A phenylalanine on a strand near the end of the target chain marked this site, with helices and loops lying around it. The target was a methylated-DNA-[protein]-cysteine S-methyltransferase from Pseudonocardia, possibly a single domain of it, and the binder was a 79-residue minibinder. Every structure and every statement about binding here came from computation, not experiment.

Target: MTTTAGIRPTLVHDTTLGPVTLSASPQGLTRLRFGHPSDPARTSAPVAGSPEQRLLDRAVEELDEYLLGLRTDLEVPVDLSGVGPPHRAVLDALRQVGYGRTAAYAELARTAGLVTDGPRRAGAACARNPVLVVIPCHRIVASDGALTGYAGGLPIKRALLALERGQFSLDTAVPAG

Starting binder: SKPKIKLKLEEIDGKKILVIENPSEIFNPYVKELEKDGYSKKEAIKILVKYAKKLNPFDKKELSDEKFEKIFEQVKKAN

In the starting model, the binder's second strand paired with the target backbone at G166, F168 and L170. Binder P23, F27 and A52, from the first two helices, gathered around that phenylalanine, F168. Each mutant was made from the baseline, the best design up to that point, and compared with it.

The first mutant combined V31I and E35Q in the binder's first helix, where V31 grazed target L70 and E35 had no lasting contact. Introducing the pair gave no shift in predicted binding, and the baseline stayed. I31 still only grazed L70 and Q35 made no steady contact, suggesting that both lay too far out to matter much.

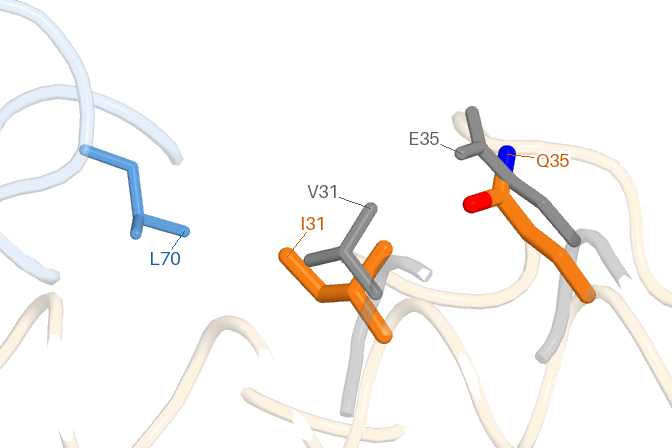
V31I and E35Q near target L70, with old side chains in gray, new ones in orange and target residues in blue. Throughout, dashed lines are the polar contacts of just the one model drawn; only those that persist from model to model count as bonds in the text.

A52E and K53E changed neighbors in the second helix that rested against target F168 and T16, respectively. With both on the binder, predicted binding was far below the baseline, and no reliable complex emerged. A carboxylate beside an aromatic ring and a charge reversal near target D14 were both plausible causes, which this mutant could not separate.

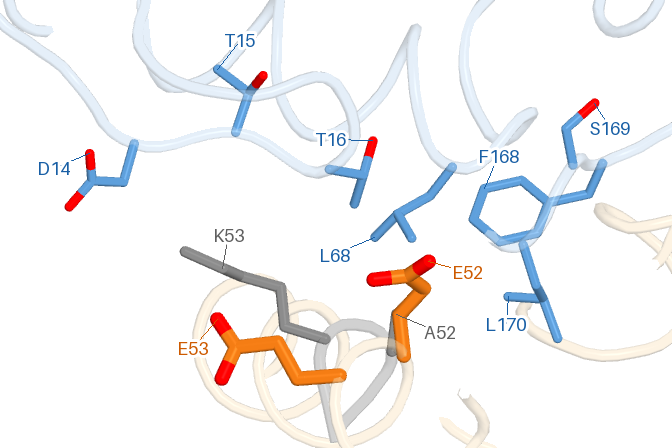
A52E and K53E with target D14, T15, T16, L68, F168, S169 and L170.

I20Q and E21K fell in the pairing strand. Binder I20 lay against target F168 and hydrogen-bonded to its backbone, while E21 hydrogen-bonded to target Q167. The computed verdict was severe impairment, with the binder no longer placed with any certainty. Lost hydrophobic contact, a disrupted hydrogen bond, or both could have been responsible.

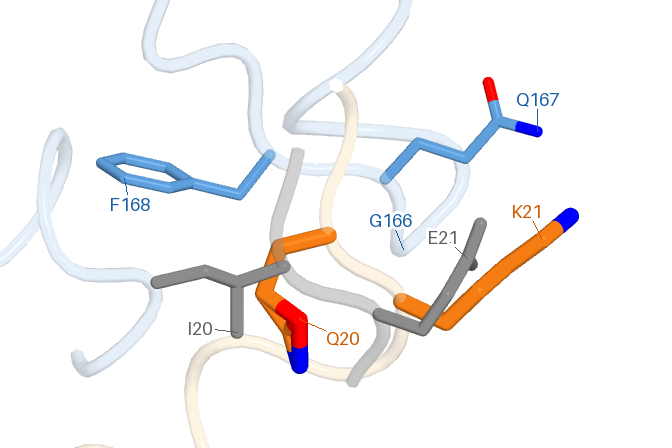
I20Q and E21K with target G166, Q167 and F168.

Q74E added a charge to the binder's third helix, where Q74 had no persistent contact with the target. As a result, predicted affinity was neither gained nor lost, and the mutation was dropped. E74 also stayed clear of the target. A hydrogen bond from binder N56 to the backbone of target D171 disappeared at no evident cost.

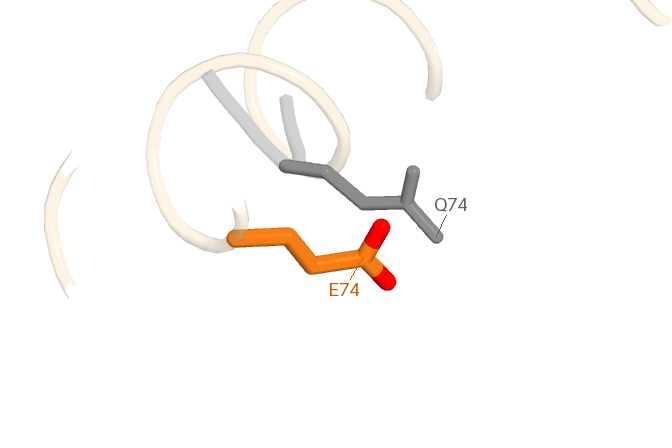
Q74E, with the old binder laid onto the new pose and no target residue close enough to draw.

L55Y replaced a second-helix leucine that just brushed target L170. It was likely a setback, as modelled binding fell. The tyrosine found no steady partner, and the hydrogen bonds from binder E21 to target Q167 and from N56 to D171 were lost, although binder K53 reached target T15. The larger ring may have unsettled its neighbors.

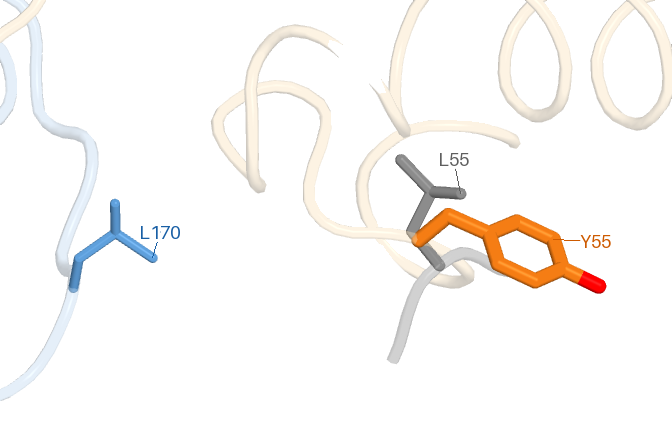
L55Y beside target L170.

N28G removed a first-helix side chain that only skimmed target L70. Taken alone, this mutant was predicted to bind more tightly, and it became the baseline. G28 remained at the fringe, but on the binder's first strand E10 gained a hydrogen bond to target Q167 and I12 settled against target A162. A small repositioning may have helped, though nothing at position 28 itself explained the gain.

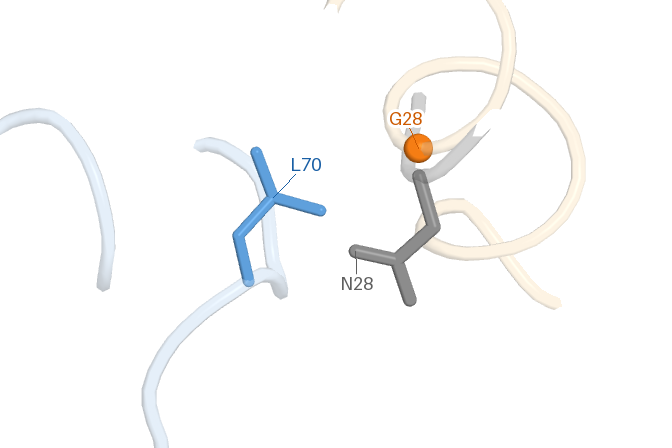
N28G beside target L70.

K16W altered the early part of the pairing strand, where the lysine lightly touched target V174. Introducing it brought a steep decline in predicted binding. W16 made backbone hydrogen bonds with target T172 and V174 and lay against A176, while binder E10 and I12 let go of Q167 and A162. The extra contact with the target's tail, which is probably flexible, evidently did not compensate.

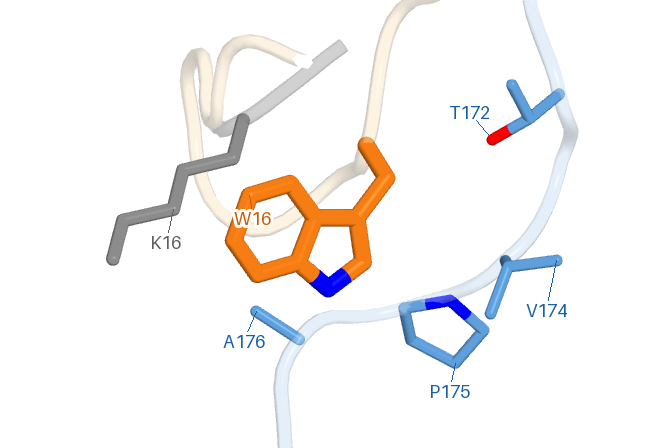
K16W with target T172, V174, P175 and A176, the old binder laid onto the new pose.

V49N made a second-helix position polar where valine had sat against target D64. With it on the binder, computed binding was sharply down. N49 only brushed target D14, T15, T16, D64 and L68. An amide in this partly enclosed spot probably gave up water without finding good hydrogen bonds in return.

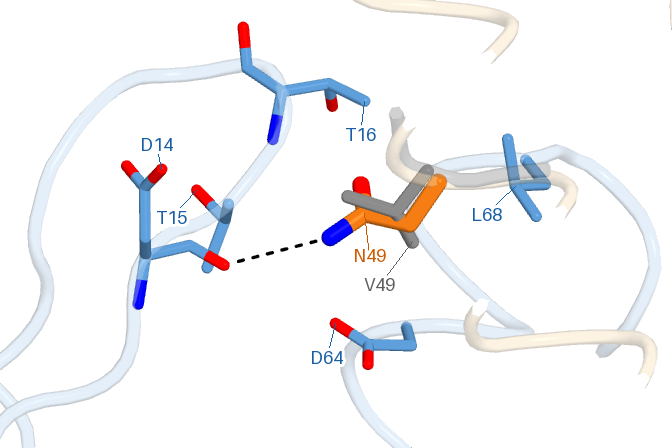
V49N among target D14, T15, T16, D64 and L68.

I20F enlarged the strand residue that, in this baseline, leaned on both target F168 and L170. The predicted verdict was heavy impairment. F20 kept both contacts and the backbone pairing, but binder E10, I12 and D13 lost interactions with target Q167, A162 and L147. Hydrophobicity was apparently not enough, and the ring may have been too bulky for the space.

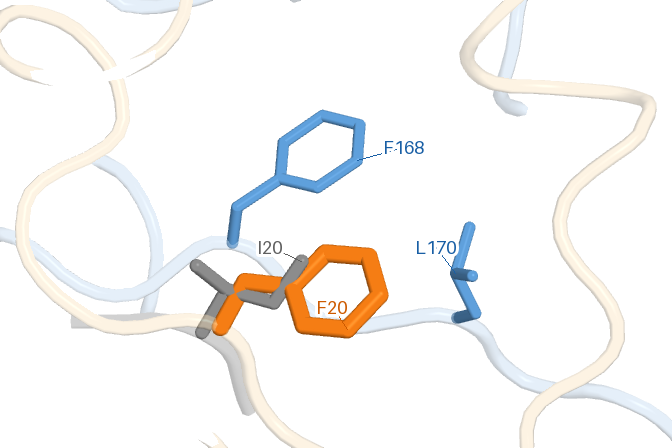
I20F with target F168 and L170.

E10K reversed the charge of the first-strand residue that hydrogen-bonded to target Q167. Modelled affinity was neither gained nor lost, so the baseline stood. K10 barely reached Q167 and binder I12 left target A162, while binder D13 formed a salt bridge with target R158. The E10 hydrogen bond thus seemed dispensable.

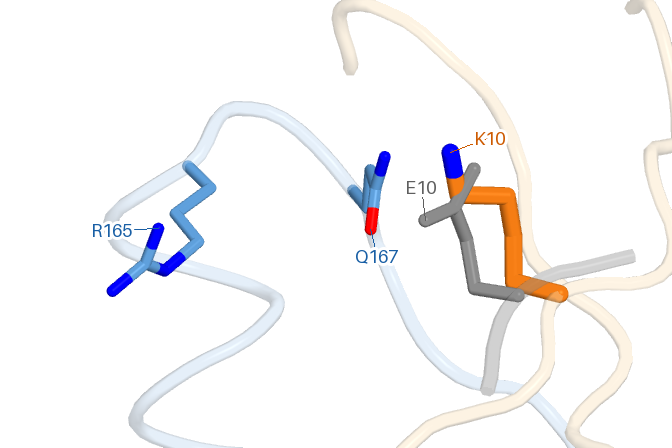
E10K near target R165 and Q167.

I20V trimmed a methyl group from the isoleucine lying on target F168 and L170. The predictions made it a major setback. V20 held on to F168 but no longer reached L170, and binder E10 and I12 lost Q167 and A162. Since both a larger and a smaller hydrophobic residue had fared badly, the position probably required isoleucine's particular size and shape.

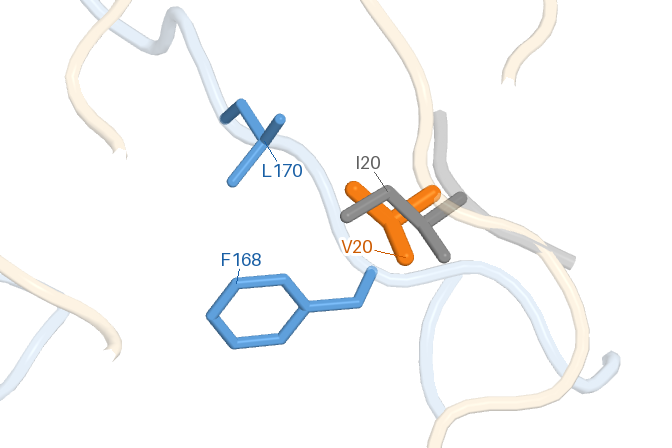
I20V with target F168 and L170.

I12E put an acid on the first strand, where isoleucine lay across target R158, A162 and R165. Taken alone, this mutant was expected to bind about as tightly as the baseline, and it was not kept. E12 formed a salt bridge with R158, as did binder D13, but no longer lay on A162 or R165. Charge pairing apparently offset the lost packing.

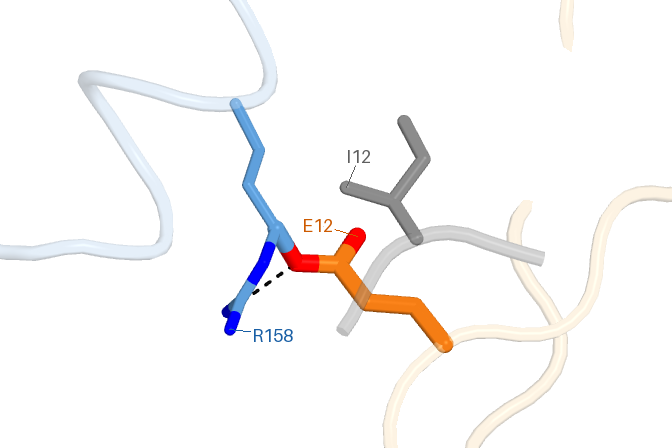
I12E with target R158, the old binder laid onto the new pose.

K60N changed a binder loop residue that formed a salt bridge with target D171. Introducing it produced a decline in computed binding. N60 had no lasting contact, and binder E10 and I12 again slipped from Q167 and A162. The short, neutral side chain presumably could not replace lysine's reach or charge.

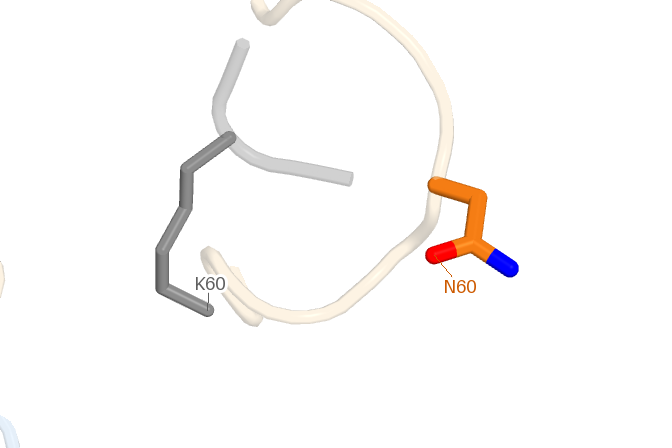
K60N, with the old binder laid onto the new pose and no target residue close enough to draw.

L18I and I20V were combined in the pairing strand, where L18 paired with and rested on target L170, and I20 contacted F168 and L170. With both on the binder, predicted binding was far down. Each new residue kept those contacts, so local packing offered no clear explanation. I20V had been enough for a large loss by itself, leaving the effect of L18I unknown.

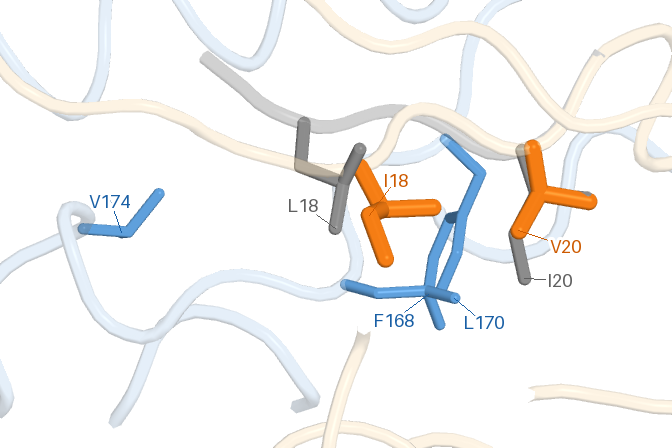
L18I and I20V with target F168, L170 and V174.

K53E, now by itself, reversed a lysine that lay against target T16 and formed a salt bridge with target D14. The modelled verdict was severe impairment. The binder shifted on the target, and E53 only grazed D14 and T15. Repulsion from D14 was the likely cause, and it could have accounted for the earlier A52E and K53E result without any contribution from position 52.

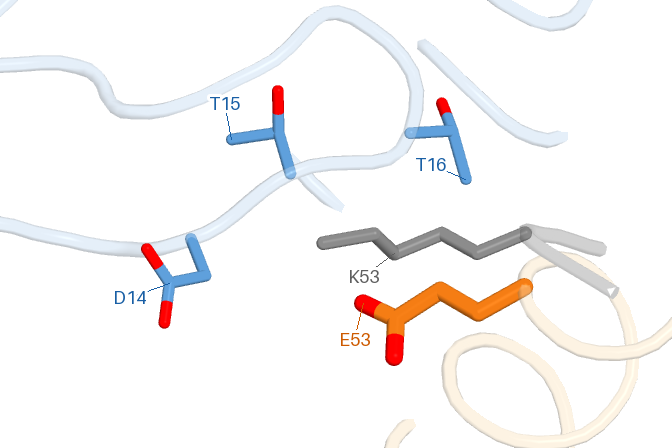
K53E with target D14, T15 and T16.

P57A replaced a second-helix proline that had no steady target contact in this baseline. As a result, predicted affinity was gained, and the mutation joined N28G in a new baseline. A57 made no steady contact either, and binder L55 came away from target L170. The contacts did not explain the gain, though alanine may have suited the helix better than proline.

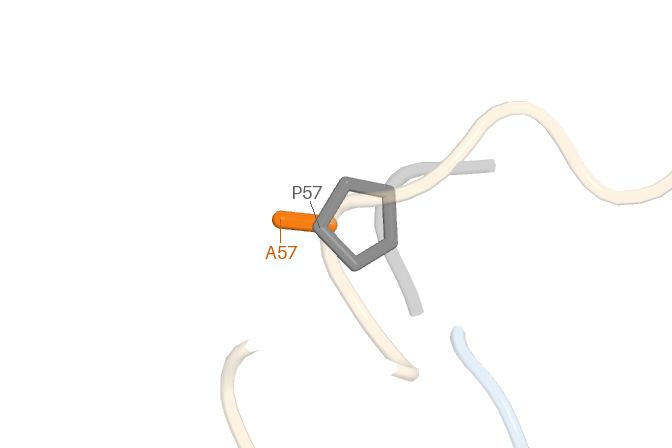
P57A, with no target residue close enough to draw.

L18T and A52V changed the strand leucine resting on target L170 and the helix alanine facing target F168. Together they were likely an improvement, with modelled binding rising, and both were kept. T18 retained the backbone pairing with L170 and traded its hydrophobic contact for hydrogen bonds to target D171. V52 touched target T16 as well as F168, and binder P23 and L48 gained contact with target G69 and L68. Better polar pairing and fuller packing were both plausible reasons, but neither mutation was tested alone.

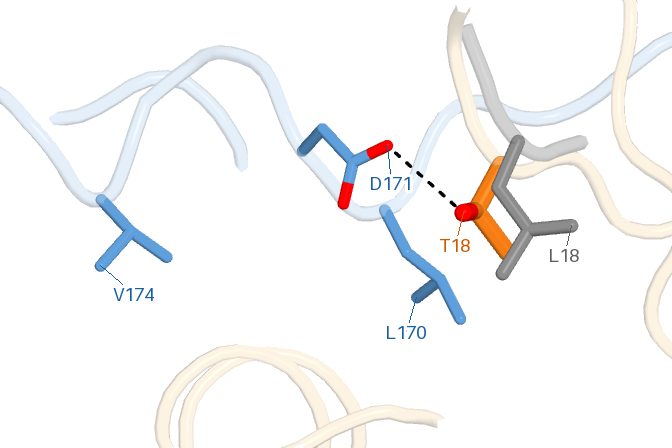
L18T with target L170, D171 and V174.

That mutant was the best design overall, carrying L18T, N28G, A52V and P57A. It was predicted to bind far better than the starting binder, with a confidently modelled interface.

Final binder: SKPKIKLKLEEIDGKKITVIENPSEIFGPYVKELEKDGYSKKEAIKILVKYVKKLNAFDKKELSDEKFEKIFEQVKKAN

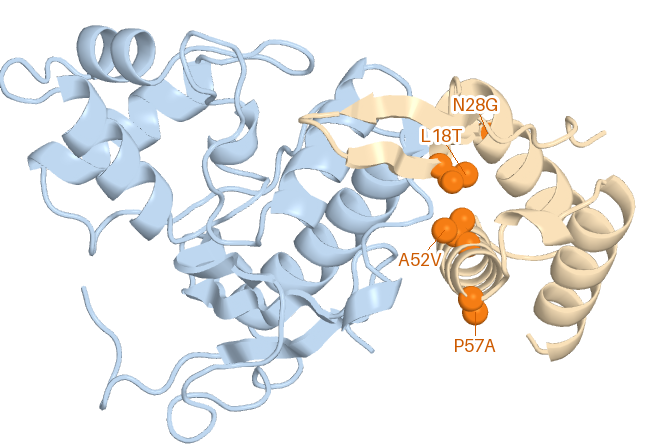
The final complex, with the target in pale blue, the binder in pale orange and the side chains that differ from the start as orange spheres.

The predictions favored a binder strand paired with target G166, F168 and L170, and a close hydrophobic fit around F168 from binder I20, P23, F27 and V52. Position 20 needed isoleucine among the residues tried. They also favored nonpolar valine at 49, lysine at 53 facing target D14, and lysine at 60 near target L170 and D171. Threonine at 18 and valine at 52 were supported only as a pair, while G28 and A57 seemed to help indirectly. Positions 10, 12, 31, 35 and 74 tolerated the changes tried.

The models argued against resizing I20, making position 49 polar, placing an acid at 53, or putting large aromatics at 16 or 55. Neither extra contact with the target's tail nor a salt bridge from binder D13 to target R158 was a reliable sign of better predicted binding.